# Side-chain swaps in a nanobody against an Hpt domain-containing protein

The target is an Hpt domain-containing protein from Roseobacteraceae.

Target sequence: MCRQISRSPLQRLLVAIGGGRDDLDELRSEYLSMAPELVQRLIGAHARGDLETLRITAHELKYNARDFGAEDLADLCEALERRARQGADIDRGELDKIAAAEENARVLLARLDLSDV

Starting nanobody, numbered sequentially: QVQLQESGGGLVQPGGSLRLSCAASGSIFRIYGMGWYRQTPGNQRELVATIFSSGSTNYADSLKGRFTISRENAENTVYLQMNSLKPEDTAIYYCKYLARLEEGYMTSYWGQGTQVTVSS

Predicted structure:
Amino acid sequence: MCRQISRSPLQRLLVAIGGGRDDLDELRSEYLSMAPELVQRLIGAHARGDLETLRITAHELKYNARDFGAEDLADLCEALERRARQGADIDRGELDKIAAAEENARVLLARLDLSDV
Amino acid sequence: QVQLQESGGGLVQPGGSLRLSCAASGSIFRIYGMGWYRQTPGNQRELVATIFSSGSTNYADSLKGRFTISRENAENTVYLQMNSLKPEDTAIYYCKYLARLEEGYMTSYWGQGTQVTVSS
């Protein structure tokens, strides 16, 4: 299974910030720092049975992943958000998939040459 | 909805100083960066300075050393300290926030601008 960073969302972001690749690189650095923290928040919220924090955190990670083209991660977060909103049981395996997808996206995004965006 | 309000502009003599501020009101989920741009008649807006939530800053090369951007995290406020002002600094100064509302994509929000006039 090939996990890729979609470039179309990055191009949209570059336009939104006014075309500065230095600024895009700075936003990338912030994402790379923030995304693992959001995953840890999901794990903690799940361990506490805190469905509201789980839902809000999945929502936040979903949109950040979409902004940076991490579409597989975003789709997993969307599914988690939906289940949390519905009050469904959420097993740890679902969070493990999100953690793995976040790590994969983090590695790919960190290596992406922003001059190609 | 997000509203940005600049203040601190005005008329100043060459060599003087001004401090601009910009405060955001409305429902903001997260701010990723704040900045200042300026525009003279007939020209495009140009970057003055940006500060990111990490604390990192970018300045236009020609303004480095005279202008300082800073932020107040608790109040979602960004400042621009402008020292050693010159007539060529005369422009409308706009603040910009890179932010996300609860639903949607990260995008830019702009203030209405504040006039800075440097004249003897």

All structures and binding effects here are predictions rather than measurements, and may be mistaken.

## CDR3 and CDR2 along the target's helices

The first candidate swaps the binder's glycine 104 to lysine and is about level with the starting design by the score. Both residues only graze target Tyr63 from CDR3, so the new charge finds no partner. Binder Glu102 loses its backbone hydrogen bond to target His59 at little apparent cost. The starting design remains the current lead.

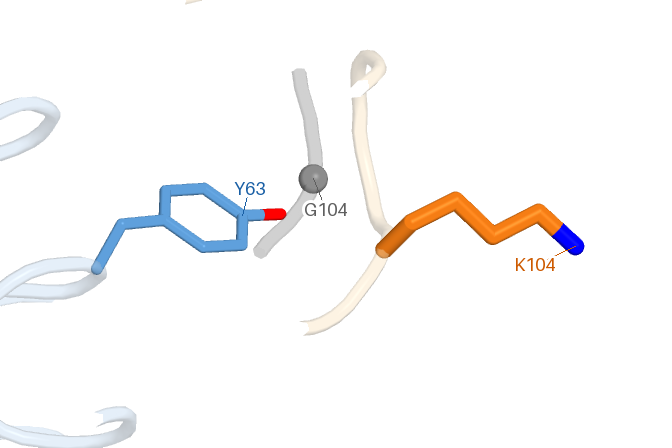
Glycine 104 to lysine beside target Tyr63, with the old residue gray, the new one orange and the target blue. In every panel, a dashed line is a polar contact in that particular model; only those that persist from model to model count as bonds in the text.

Swapping serine 56 to isoleucine, methionine 106 to valine and serine 108 to tyrosine is inferior by the score. Their hydrogen bonds to target Glu26, Asp67 and the Ala16 backbone, respectively, all give way to packing, and the shorter Val106 misses target Leu27. Those losses may explain the drop, but no single swap can be blamed.

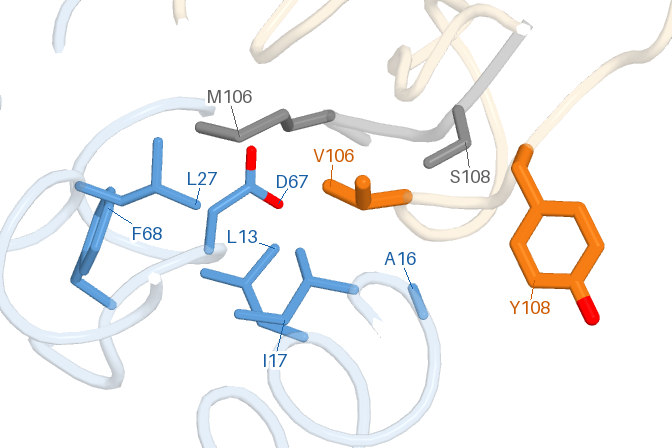
Methionine 106 to valine and serine 108 to tyrosine, near target Leu13, Ala16, Leu27 and Asp67.

Isoleucine 31 to valine with serine 56 to threonine roughly ties the current lead and is not kept. Position 31 makes no lasting contact either way. Thr56 preserves the hydrogen bond to target Glu26 and adds packing there, so threonine seems a tolerated substitute.

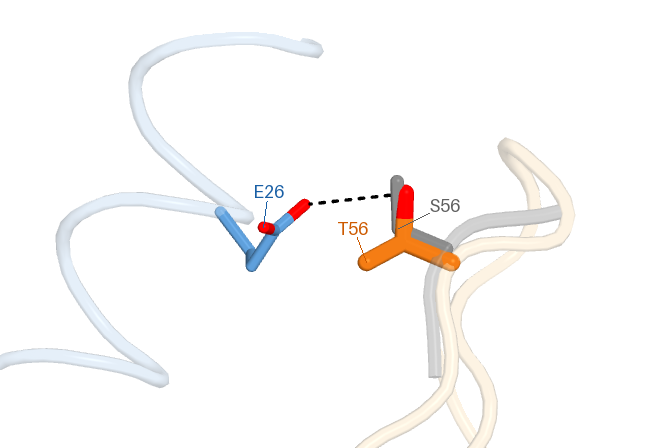
Serine 56 to threonine beside target Glu26.

Phenylalanine 52 to tyrosine is superior by the score and becomes the current lead. In CDR2, Phe52 lies against target Asp23, Glu26 and Leu27. Tyrosine gives up Leu27 but adds a hydrogen bond to Asp23, and its hydroxyl plausibly suits this acidic patch. Binder Ser108 also gains a backbone-to-backbone bond with target Ala16.

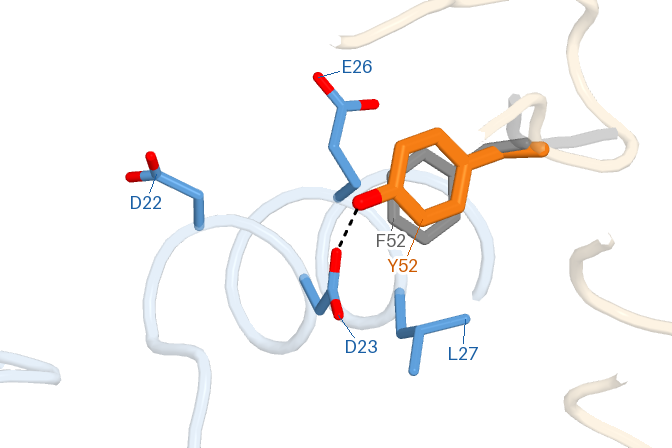
Phenylalanine 52 to tyrosine among target Asp22, Asp23, Glu26 and Leu27.

## The acidic patches and the Ala16 helix end

The next candidate combines tyrosine 32 to leucine, arginine 100 to serine and serine 108 to alanine, and is inferior by the score. Leu32 rests on target Leu27 instead of bonding to Asn64. Ser100 loses everything arginine provides: packing on target Tyr63, a hydrogen bond to Asn64 and a salt bridge with Asp67. Ala108 touches target Ala16 without bonding to it. Any of these polar losses could matter.

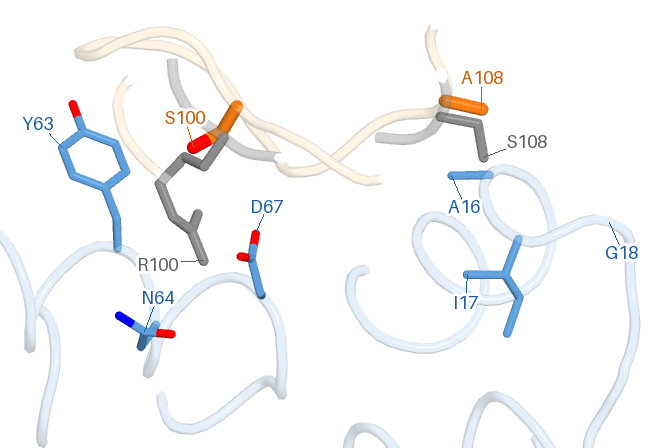
Serine 108 to alanine and arginine 100 to serine, with target Ala16, Tyr63, Asn64 and Asp67.

On its own, serine 108 to proline is inferior by the score. Serine hydrogen-bonds to the backbone of target Ala16 through both its side chain and main chain. Proline has neither a hydroxyl nor a backbone NH and simply packs there, which probably costs something in this pose.

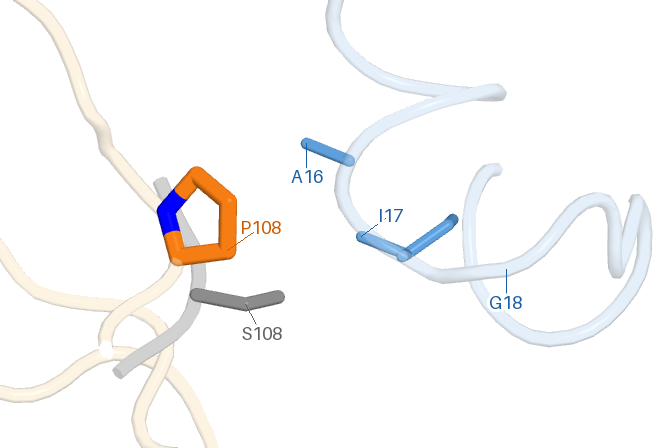
Serine 108 to proline near target Ala16, Ile17 and Gly18.

Arginine 30 to methionine plus lysine 96 to valine gives an inferior candidate by the score. Met30 trades a salt bridge with target Glu60 for contact with Met34, while Val96 cannot replace lysine's hydrogen bond to the target's Ile17 backbone. The new hydrophobic contact apparently does not compensate.

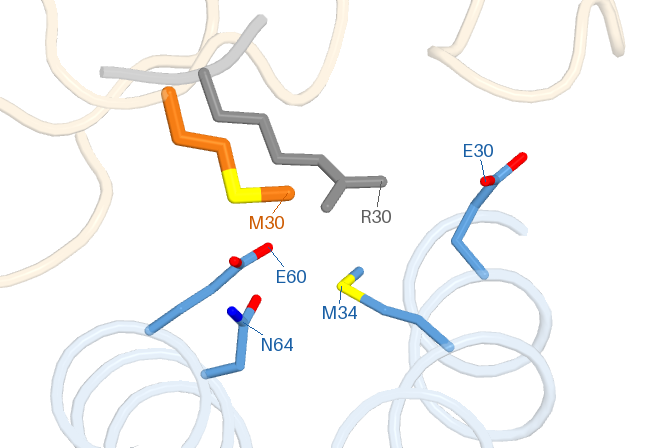
Arginine 30 to methionine among target Glu30, Met34, Glu60 and Asn64.

By the score, tyrosine 52 to lysine with arginine 100 to histidine is far inferior. Lys52 forms salt bridges with target Asp23 and Glu26, but His100 keeps only the packing on target Tyr63, losing Asn64 and Asp67. Matching charges at one patch does not rescue this pair, though either swap could be the costly one.

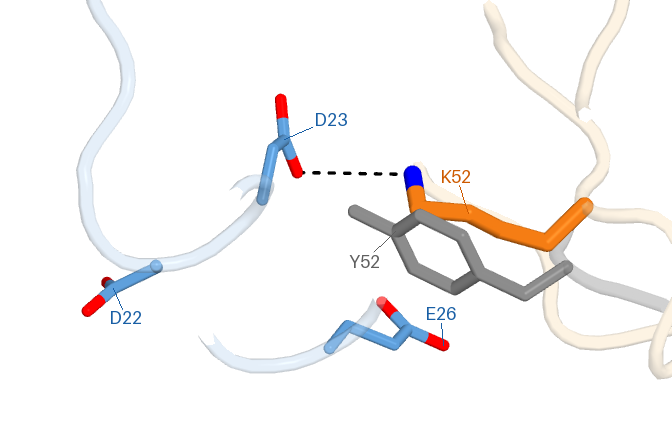
Tyrosine 52 to lysine facing target Asp22, Asp23 and Glu26.

Threonine 107 to proline is far inferior by the score. Either residue only brushes the target around Ala16, so direct contacts explain little. Nearby, however, binder Glu103 loses its hydrogen bond to target Tyr63, and binder Tyr105 and Met106 come off target Arg12 and Leu13. Proline's restricted backbone may distort CDR3.

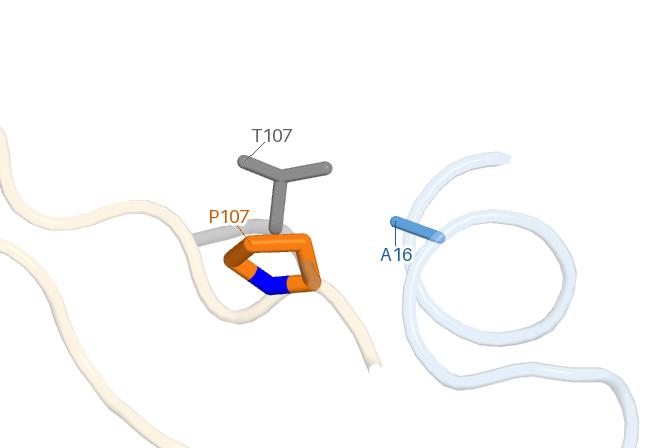
Threonine 107 to proline beside target Ala16.

## Around target Glu26 and Asp67

Phenylalanine 29 to serine, tyrosine 52 to isoleucine and serine 56 to threonine are together superior by the score, and all carry forward. Ser29 lets go of target His59 and Glu60. Ile52 loses the bond to target Asp23 but packs across Asp23, Glu26 and Leu27. Thr56 bonds to and packs against target Glu26, which serine hardly reaches in the outgoing lead.

The pose also shifts. Binder Tyr32 moves its hydrogen bond from target Asn64 to Asp67 and gains contact with Leu13, while binder Arg30 and Lys96 lose their links to target Glu60 and Ile17. The gain may come from this reseating as a whole.

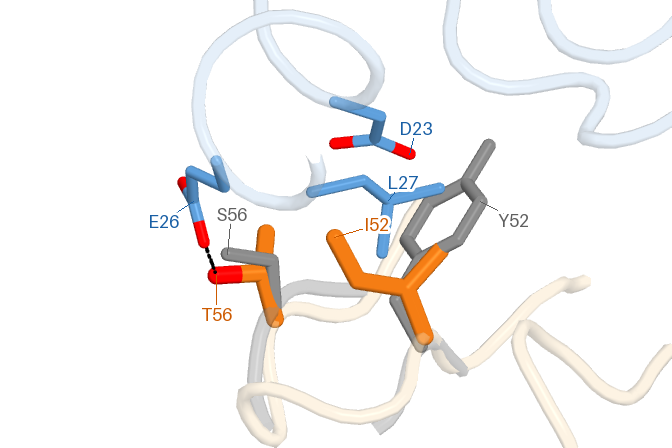
Tyrosine 52 to isoleucine and serine 56 to threonine by target Asp23, Glu26 and Leu27, with the old binder laid onto the new pose.

Against this current lead, arginine 100 to glutamine with glutamate 103 to proline is far inferior by the score. Gln100 still hydrogen-bonds to target Asp67 and engages Tyr63, but it is neutral, so the salt bridge goes, as does the bond to Asn64. Position 103 stays marginal, although proline might disturb neighboring Glu102, which loses its bond to target His59.

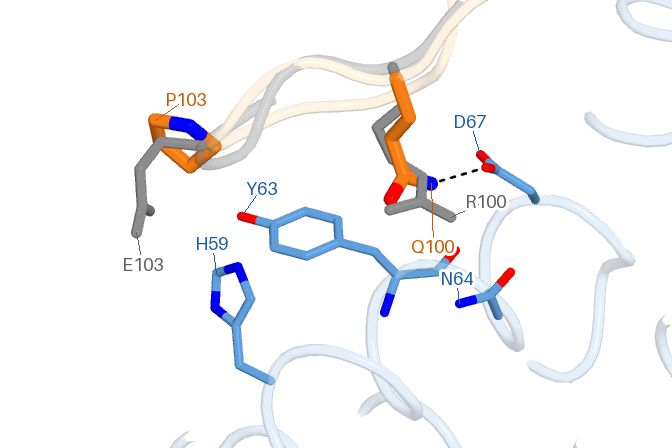
Arginine 100 to glutamine and glutamate 103 to proline, with target His59, Tyr63, Asn64 and Asp67.

Threonine 56 to valine with arginine 100 to asparagine is also far inferior by the score. Valine resembles threonine in shape but lacks the hydroxyl, and both it and binder Ser54 fail to bond to target Glu26. The short Asn100 retains only a hydrogen bond to target Asp67. Both acidic patches thus appear less well served.

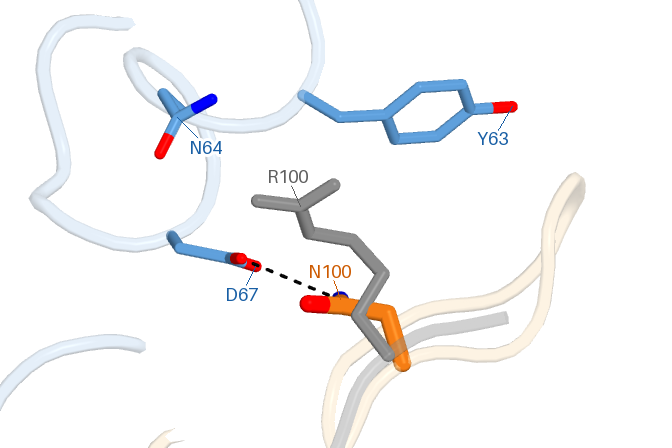
Arginine 100 to asparagine near target Tyr63, Asn64 and Asp67.

The candidate with isoleucine 52 to arginine and arginine 100 to serine is far inferior by the score. No reliable pose emerges, so there are no new contacts to read. Losing isoleucine's fit at target Leu27 and arginine's salt bridge to target Asp67 is only a possible explanation.

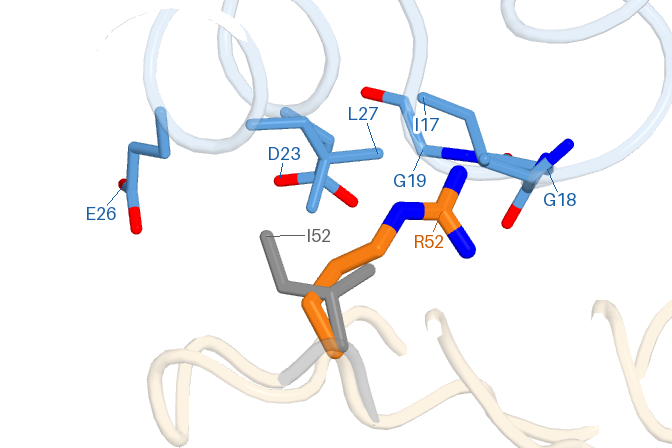
Isoleucine 52 to arginine, laid onto the earlier pose near target Ile17, Asp23, Glu26 and Leu27.

## The CDR3 flanks and CDR1 near target Leu13

Leucine 98 to arginine with glycine 104 to aspartate is far inferior by the score. In the current lead, Leu98 sits against target Ala16 and Ile17, and Gly104 skims target Tyr63. A charge would probably be unwelcome on leucine's nonpolar patch, but this candidate's placement is too uncertain to confirm it.

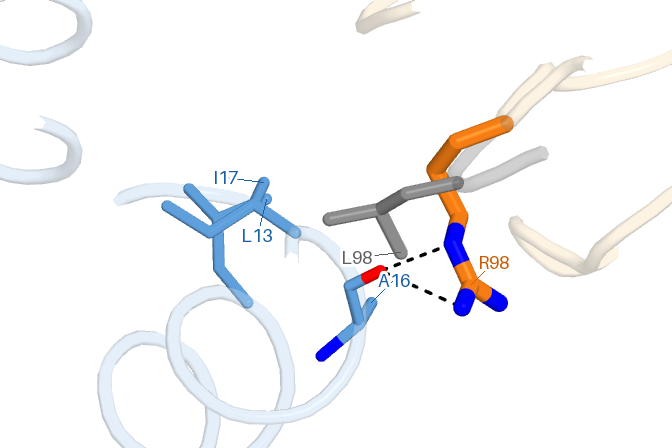
Leucine 98 to arginine by target Leu13, Ala16 and Ile17.

Threonine 107 to glycine with serine 108 to proline is superior by the score and takes over as the current lead. Neither new residue holds a contact, but binder Glu103 gains a backbone hydrogen bond to target Tyr63, suggesting a change in loop shape. Why does Pro108 fare differently now? By this stage Ser108 only grazes target Ala16, so it has no hydrogen bonds to the target left to lose. A flexible glycine next door may also accommodate proline.

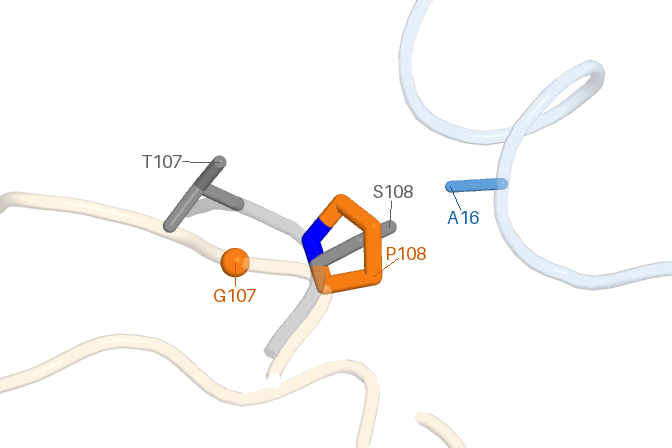
Threonine 107 to glycine and serine 108 to proline near target Ala16.

Tyrosine 32 to phenylalanine is inferior by the score. The CDR1 ring still lies against target Leu13, Leu27 and Asp67, but loses the hydrogen bond to Asp67 and contact with Phe68. Binder Ile52 also comes off target Leu27. Since only a hydroxyl is removed, that group likely helps seat this region.

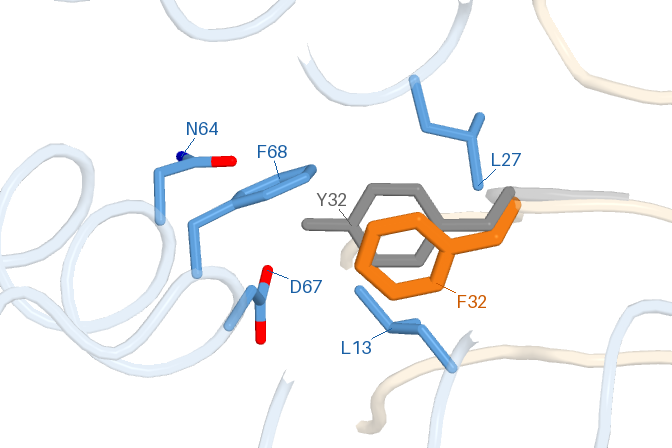
Tyrosine 32 to phenylalanine among target Leu13, Leu27, Asp67 and Phe68.

Pairing lysine 96 to aspartate with arginine 100 to leucine is far inferior by the score. The swaps remove the side chains that bond to the target's Ala16 backbone and pair with its Asp67. A more negative binder may suit this acidic face poorly, but without a dependable pose that remains a guess.

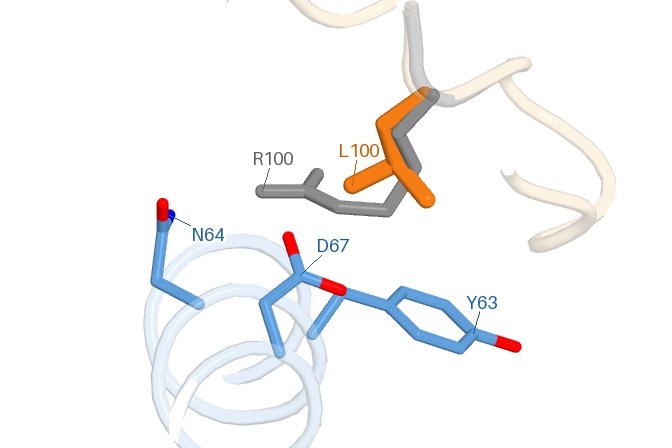
Arginine 100 to leucine, laid onto the earlier pose beside target Tyr63, Asn64 and Asp67.

By the score, leucine 98 to phenylalanine with glycine 104 to valine is far inferior. Phe98 contacts target Leu13 and Ala16 instead of Ala16 and Ile17, while Val104 has no stable partner. The pose shifts and binder Glu102 loses its bond to target His59. Either the bulkier ring or the less flexible loop could be responsible.

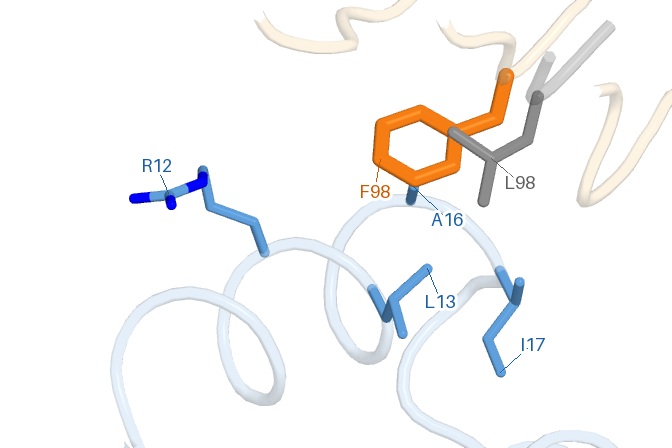
Leucine 98 to phenylalanine near target Arg12, Leu13, Ala16 and Ile17.

Combining tyrosine 32 to tryptophan, threonine 56 to alanine and glutamate 103 to phenylalanine is far inferior by the score. Trp32 keeps tyrosine's contacts, including a bond to target Asp67. Ala56, however, loses its hold on target Glu26, and Phe103 loses the backbone bond to target Tyr63. Those losses are the visible suspects, though tryptophan's bulk cannot be cleared.

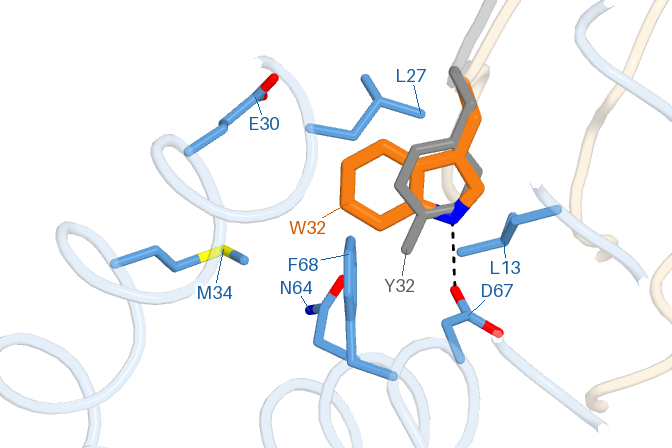
Tyrosine 32 to tryptophan among target Leu13, Leu27, Asp67 and Phe68.

## The whole interface

The best design carries phenylalanine 29 to serine, phenylalanine 52 to isoleucine, serine 56 to threonine, threonine 107 to glycine and serine 108 to proline. It is far superior to the start by the score, and its interface is predicted with confidence.

Final sequence: QVQLQESGGGLVQPGGSLRLSCAASGSISRIYGMGWYRQTPGNQRELVATIISSGTTNYADSLKGRFTISRENAENTVYLQMNSLKPEDTAIYYCKYLARLEEGYMGPYWGQGTQVTVSS

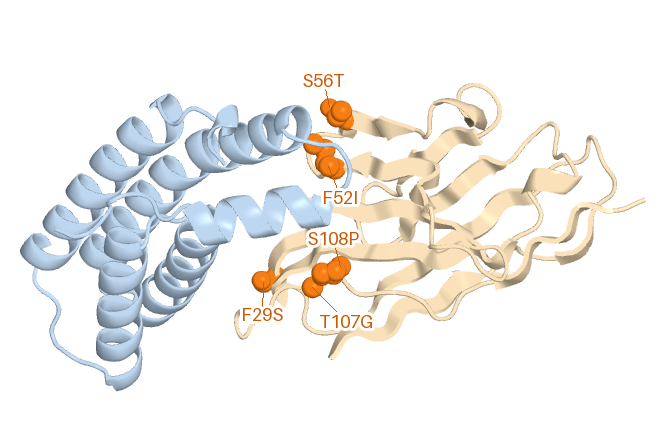
The final complex, with the target pale blue, the binder pale orange and side chains that differ from the start as orange spheres.

The predictions favor arginine at binder position 100, spanning target Tyr63, Asn64 and Asp67. Every candidate that replaces it is inferior, although none changes it alone. They also favor tyrosine at 32, with its ring on the target's Leu13, Leu27 and Phe68 and its hydroxyl at Asp67.

In CDR2, the favored arrangement is an uncharged packing residue at 52, surrounded by hydrogen-bonding Ser53, Ser54, Thr56 and Asn58 facing the target's acidic Asp23, Glu26 and Glu30. In CDR3, hydrophobic Leu98 and Met106 cover the target's Leu13, Ala16 and Ile17, while binder Lys96 bonds to the backbone there.

The predictions argue against trading polar contacts for packing alone at 56 or 100, against proline at 107 and, from combined swaps only, against charge or extra bulk at 98. Proline at 108 depends on context, and is favored only alongside Gly107 in the shifted pose.